Designing a minibinder for an ATPase AAA-type core domain-containing protein

Target, from Bacteria candidate phyla: MLKTKIYEIEKEDFEKRLEELVGLLDAKDIIYKQVRKLSLGERMKCELIAALLHAPRVLFLDEPTIGLDVVAQKNIRDFLKKYNKEKKTTIILTSHYMDDIAELCKRIIIINTGKIIYDGQMQDLVEKHASHKMITVFFNEEVSRDSLDRFGEVYEFKKLKALLKVDRKDVKAKAIQILSSDLPVKDIEIGEEDIDSVIRNIFVS

Starting binder: DDVAEELAEIIRRVSEDDPEILAIIFLDGHFLVVVDDGDDFLVYFFDPDGRLLVKLRLPPDDIYAIRFLPSR

The predicted pose of the binder on its target:
Amino acid sequence: MLKTKIYEIEKEDFEKRLEELVGLLDAKDIIYKQVRKLSLGERMKCELIAALLHAPRVLFLDEPTIGLDVVAQKNIRDFLKKYNKEKKTTIILTSHYMDDIAELCKRIIIINTGKIIYDGQMQDLVEKHASHKMITVFFNEEVSRDSLDRFGEVYEFKKLKALLKVDRKDVKAKAIQILSSDLPVKDIEIGEEDIDSVIRNIFVS
Amino acid sequence: DDVAEELAEIIRRVSEDDPEILAIIFLDGHFLVVVDDGDDFLVYFFDPDGRLLVKLRLPPDDIYAIRFLPSR
């Protein structure tokens, strides 16, 4: 592999770049810790700093937020967005998290069996190809699964929480039906289809 | 190594300009070769046998997502 070609970068600005990156990641305290004492999120920050010390013209990131909690994921996304804006570095990433792509990327390229099947904005992909929405219903007390079937496909059901997959055109009506029902509804959330499900709609449709 | 040099040779032959190869990455059963052609970045996708599948042109200074669909 030609990984060493990326390593051929000036080193006269090393300390200046280190100080700058540490500031951008708010990582002053963690860069001097021993690696085995670092949390997963702290290790990811250190790995990003190390990759960027060489001032790459293109940064490639494979699942940069995988395994992180919500707060750490947001921190990594905010750093990447800020670094790209300030340094104009081109970033190419992979992610299965919709928030990573939606918040960071204006353009997603989807490849299947050696062919580009989509090249465009994430929002356009969801708007044109998402045929369903998800209704999450929270309950004050347990309900039977059978009591939910009339509202949509029960995609997930646990104790006091149900996830229903409904046709996009029906989502408003179904939400009203759920809220107007005898069910002990505590709260309701309406969300988008899973990104992998949306992508598969491109092929099936 | 031999695979990386073969891919670089293929790219030099199909390129109109003198391309600068910035990285060679293996991901999801594909080789991705990132090239600077002076104006934009190009990403060449090769299968494991070295067959060119797709070429992308990416303007600089932005963030791009690439996603491979699982075949199953």

Every structure and outcome here is a computational prediction, and none comes from an assay.

Round 1. What happens with R57W in the binder's fourth strand and I63S in its fifth? Result: predicted binding is reduced. I63 lay against target N84, I91, L104 and C105, whereas serine keeps only C105 and hydrogen-bonds to the L104 backbone. Position 57 grazes target R107 either way. The lost nonpolar packing at 63 is the likelier cause.

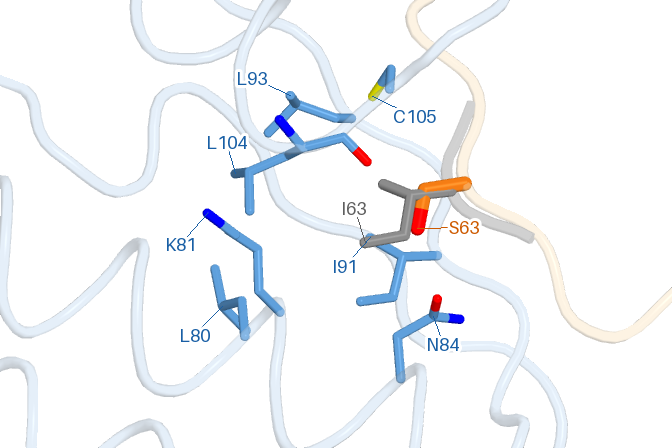
I63S near target N84, I91, L104 and C105, with the old side chain gray, the new one orange and target residues blue. Only one of the repeated predictions is pictured each time, with dashes for its possible hydrogen bonds; a bond that most other predictions lack is treated as absent in the text.

Round 2. How do the loop substitutions D28Q and P70G fare alongside F68L in the fifth strand? Result: the design scores above the start and becomes the running best. Leucine retains phenylalanine's contact with target I111, which binder V54 now also reaches. G70 brushes target N112, and position 28 has no stable partner. The smaller leucine may leave room around I111, though no substitution is isolated.

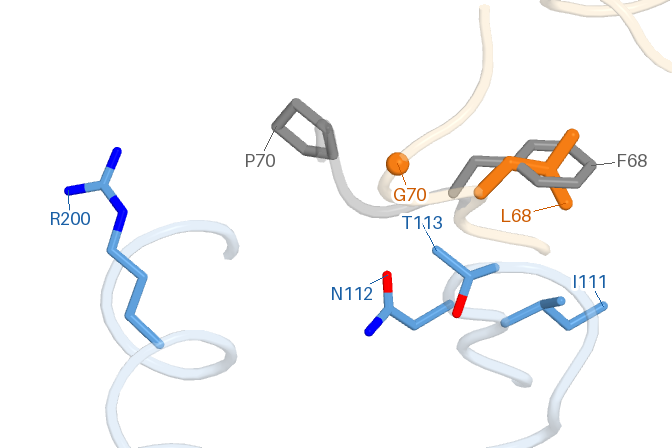
F68L and P70G with target I111, N112 and T113.

Round 3. What about L27F in the first strand and F45Q in the third? Result: predicted binding is essentially unchanged, and the running best stays. Phenylalanine at 27 turns glancing contacts with target F60, D62 and T94 into firm ones, while glutamine at 45 loosens the hold on target I111. Gain and loss may cancel.

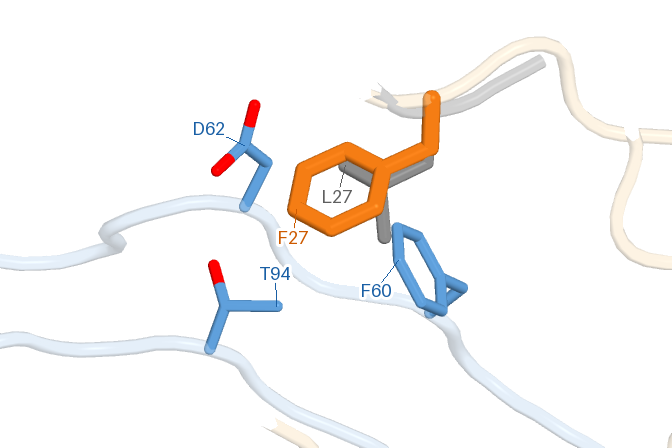
L27F with target F60, D62 and T94.

Round 4. Where do F41W, L58Y and L69I, on three different strands, leave the design? Result: it ranks far lower than the running best. No reliable bound arrangement emerges, so the new contacts are unknown. Previously, F41 rested on target V58 and T90, L58 on I92, and L69 on I110, N112, I199 and F203. Larger rings at 41 and 58 might crowd the interface.

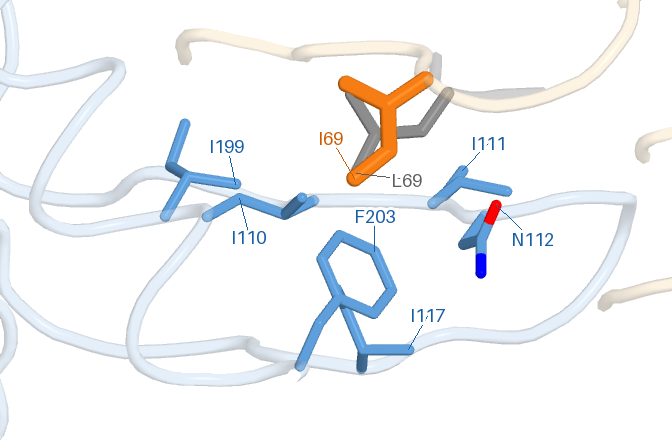
L69I with target I110, N112, I199 and F203.

Round 5. What follows from the polar strand substitutions F26Q, V34K and L53N? Result: together they are predicted to destabilize the complex. Position 34 loses target V58, position 26 loses a backbone hydrogen bond to target K3, and binder E20 loses its salt bridge to target R57. N53 still meets target G114. Lysine plausibly suits the nonpolar V58 poorly, especially with positive R57 next door.

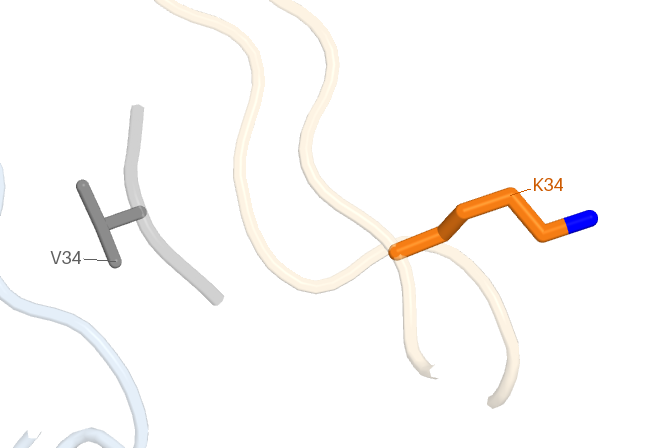
V34K, with the old binder laid onto the new pose and no target residue close enough to draw.

Round 6. How does the binder respond to I21V and I25D in its first strand, plus L69Y in its fifth? Result: it ranks level with the running best, which stays. Position 21 remains without a steady contact, and D25 still lies on target F60. Binder L22 and A23 gain target V58, with A23 also reaching F60. Y69 keeps leucine's partners and adds backbone bonding to target T113, while binder V54 loses target G114.

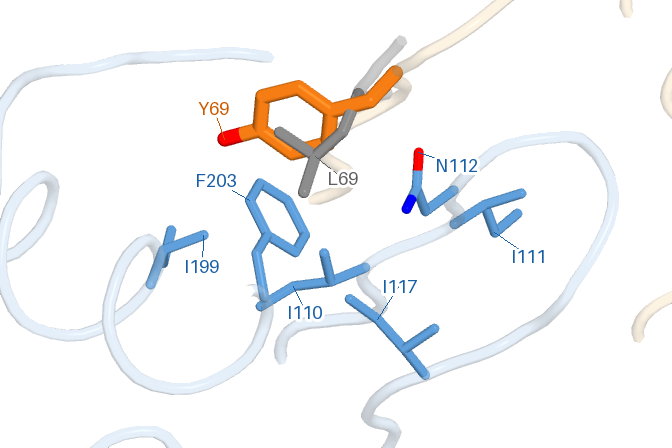
L69Y with target I110, N112, I199 and F203.

Round 7. What do L27M, L32V and F45Y do to the first three strands? Result: predicted affinity is lower. M27 settles against target F60 and D62 more firmly than leucine did, and Y45 keeps target I111. The shorter V32, however, now only skims F60, which may account for the decline.

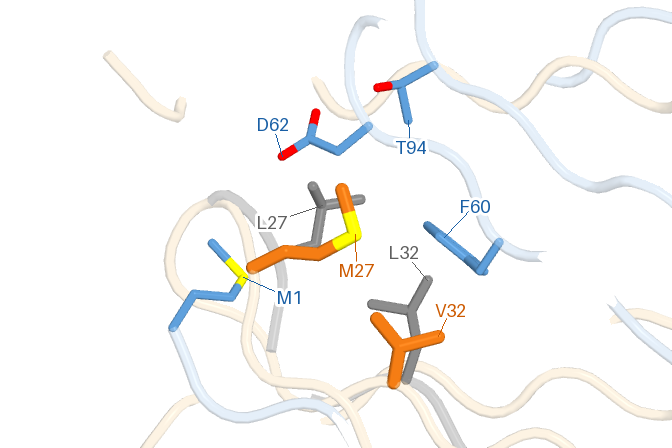
L27M and L32V with target F60, D62 and T94.

Round 8. And if L27M comes with I25D and, at the N-terminus, D1M? Result: predicted binding is improved, and this becomes the running best. M27 sits firmly on target F60, D62 and T94, D25 stays on F60, and binder L22 and A23 again join the V58 and F60 patch. Position 1 makes no lasting contact. Fuller coverage of this patch may help, but L27M and I25D each appeared earlier without a gain, so the credit stays with the combination.

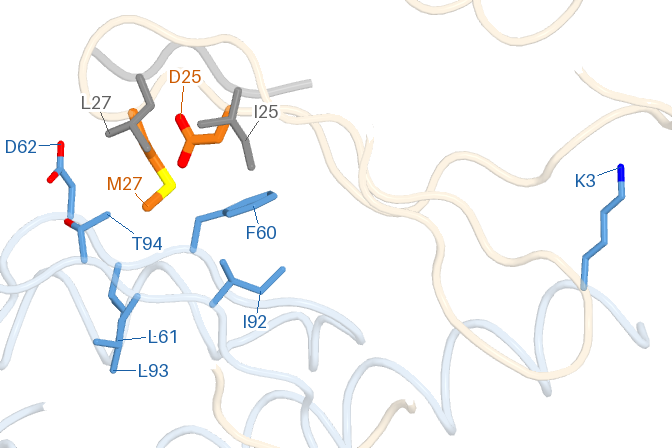
L27M and I25D with target F60, D62 and T94.

Round 9. What comes of L53V in the fourth strand, D62E in the next loop and Y64Q in the fifth strand? Result: the design scores below the running best. Backbone hydrogen bonds from positions 62 and 64 survive, but Q64 gives up tyrosine's packing on target T90 and R107, and V53 hardly reaches target G114. Strand pairing apparently needs support from the side chains.

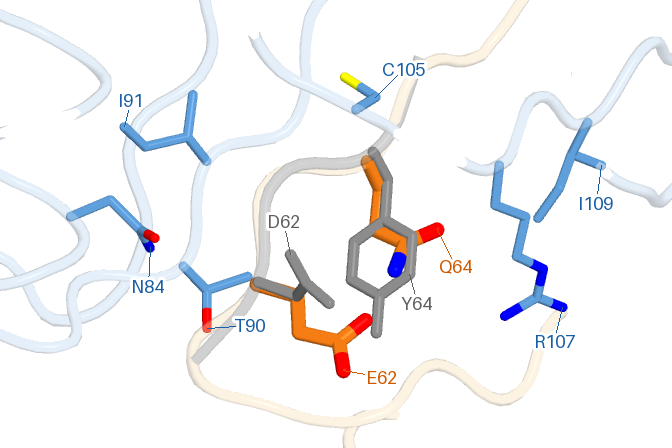
Y64Q and D62E with target T90, I91 and R107.

Round 10. How does Q28I in the loop combine with L32V in the second strand? Result: predicted binding is reduced. Position 28 touches target T94 and position 32 touches target F60 both before and after, though binder A23 loses target V58. The contacts explain little, but both designs carrying L32V have ranked lower, suggesting that leucine's extra length matters.

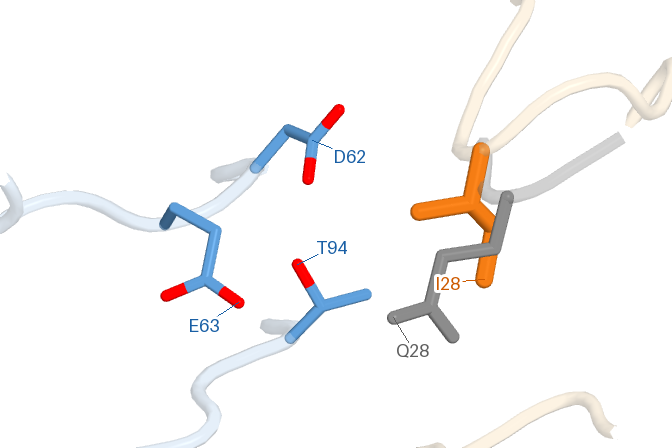
Q28I with target D62, E63 and T94.

Round 11. What is the effect of L22R in the first strand with L69V in the fifth? Result: the pair is predicted to destabilize the complex. L22 lay on target R57 and V58. Arginine abandons V58 and brings a positive charge close to R57, whose salt bridge with binder E20 disappears. V69 keeps its backbone bonds and adds target I199, so charge repulsion is the more plausible cause.

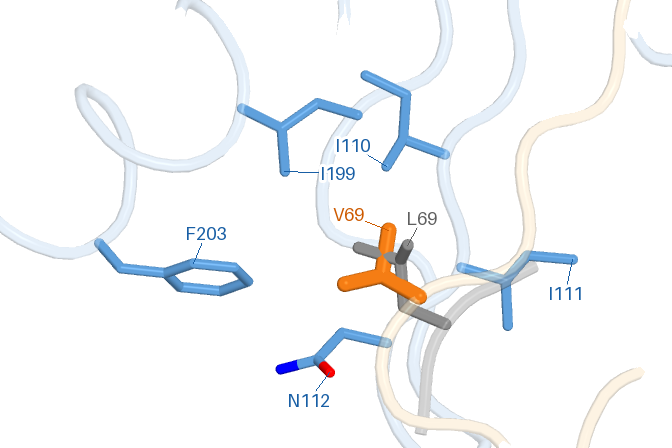
L69V with target I111, N112 and I199.

Round 12. What happens when L56V and I66V each trim a carbon from the fourth and fifth strands? Result: predicted affinity is higher, making this the running best. V56 keeps target I109 but releases I116. V66 preserves packing on target I92 and backbone pairing with L93. Binder L58 regains target I92, and binder R57 recovers a backbone hydrogen bond to target R107, so the smaller side chains may let the fourth strand seat more closely.

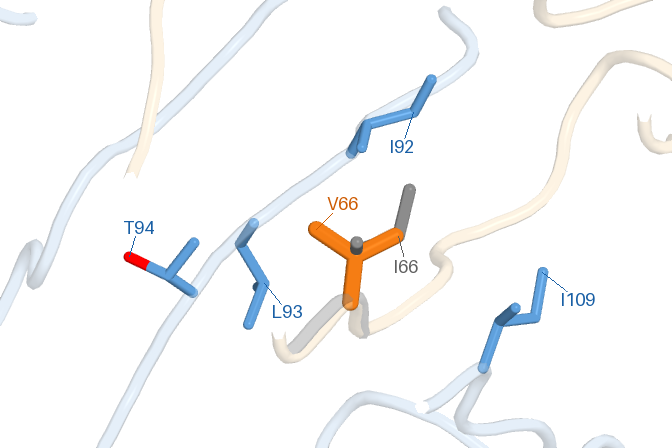
I66V with target I92, L93 and I109.

Round 13. How do L53E in the fourth strand and R67H and L69K in the fifth compare? Result: predicted binding is about unchanged, so the running best stays. H67 replaces arginine's salt bridge to target D196 with a hydrogen bond. K69 forms its own salt bridge to D196 but gives up packing on target N112 and I199. E53 still meets target G114. The charge pairing seems simply to change hands.

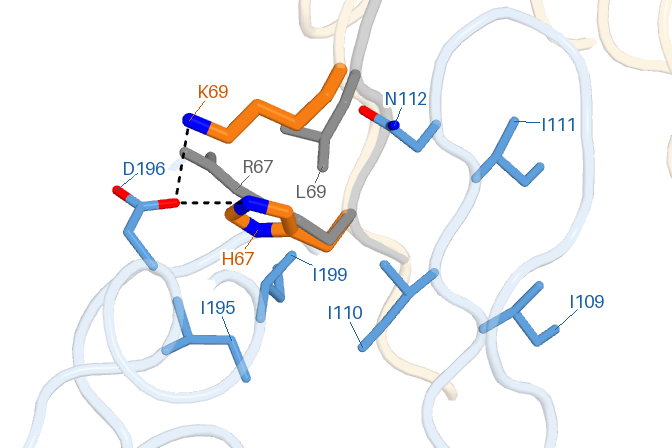
R67H and L69K with target I110, D196 and I199.

Round 14. What do F41Y, L58Q and V66T bring to the last three strands? Result: the design ranks lower. Q58 hydrogen-bonds to target R107 and T66 to the target I109 backbone, but both lose their packing on target I92. Y41 keeps target V58 and T90 while losing R57. The new hydrogen bonds probably fail to repay the lost nonpolar cover over I92.

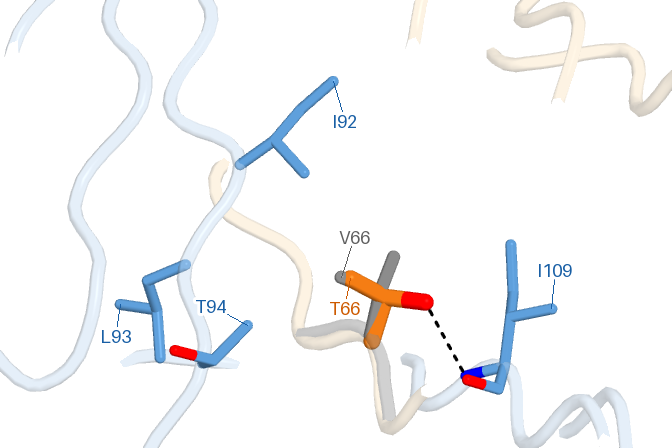
V66T with target I92, L93 and I109.

Round 15. How do the bulkier F45W and V54M fare in the third and fourth strands? Result: the design scores below the running best. W45 keeps target I111, and M54 adds G114 to valine's contacts with I111 and I116. Binder V56 loses target I109. The bulk may displace that neighbor, though the contacts leave the cause uncertain.

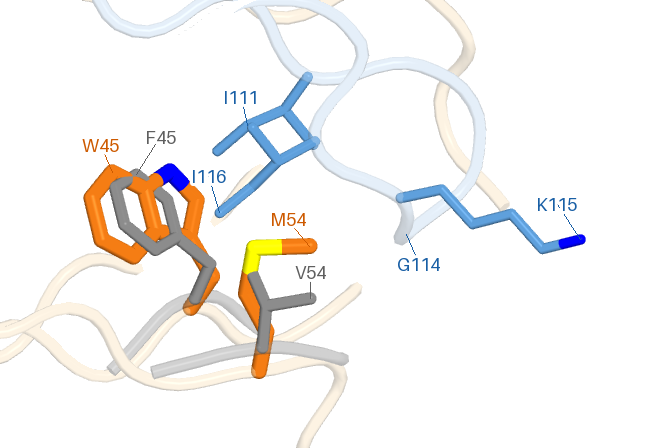
V54M and F45W with target I111, G114 and I116.

Round 16. What about two aromatic rings in the fourth strand, V54F and V56Y? Result: predicted affinity is much the same, and the running best stays. F54 adds target G114, while Y56 keeps target I109, reaches I116 and hydrogen-bonds to D119. Binder R57 loses its backbone bond to target R107, which may offset these gains.

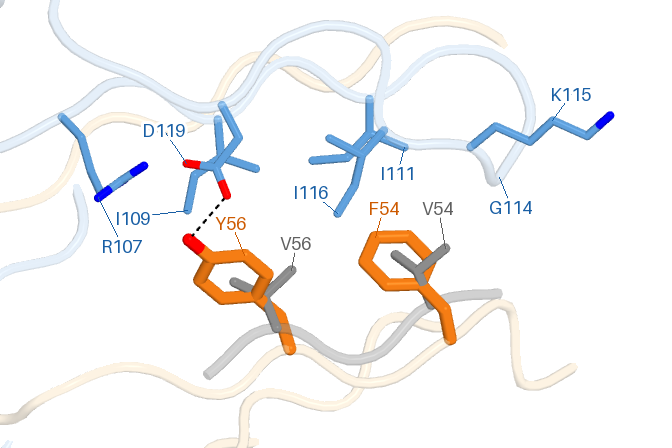
V56Y and V54F with target I109, I116 and D119.

The overall best is the round 12 design, carrying D1M, I25D, L27M, D28Q, L56V, I66V, F68L and P70G. It ranks far higher than the start, with a confidently predicted interface.

Final binder: MDVAEELAEIIRRVSEDDPEILAIDFMQGHFLVVVDDGDDFLVYFFDPDGRLLVKVRLPPDDIYAVRLLGSR

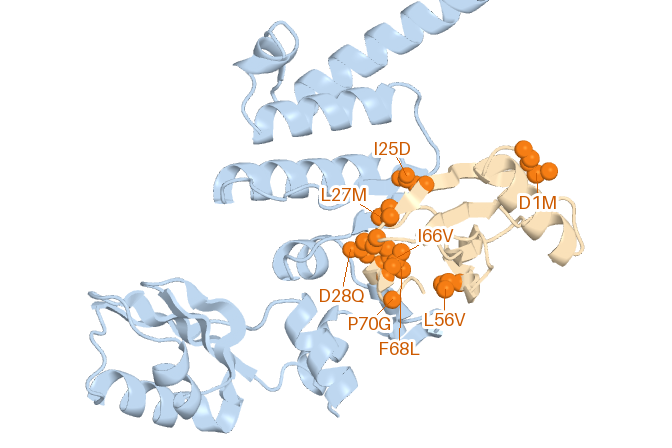
The final complex, with the target pale blue, the binder pale orange and side chains that differ from the start as orange spheres.

So what does this target want? The predictions favor a binder whose residues 62 to 69 pair through the backbone with target I91 and L93 on one side and R107, I109, I111 and T113 on the other. Around that strand they favor nonpolar packing: I63 against target I91 and L104, Y64 over T90 and R107, and L58 and V66 on I92. The target's V58 and F60 patch is best covered by binder L22, A23, M27, L32, V34 and F41. Acidic binder E20 and D36 complement target R57, and a basic residue at 67 or 69 complements target D196.

The predictions lean against polar side chains at 34, 58, 63 and 66, a positive charge near target R57, a shorter residue at 32, and larger rings at 41 or 45. Since substitutions were tested in groups, each of these preferences is an inference.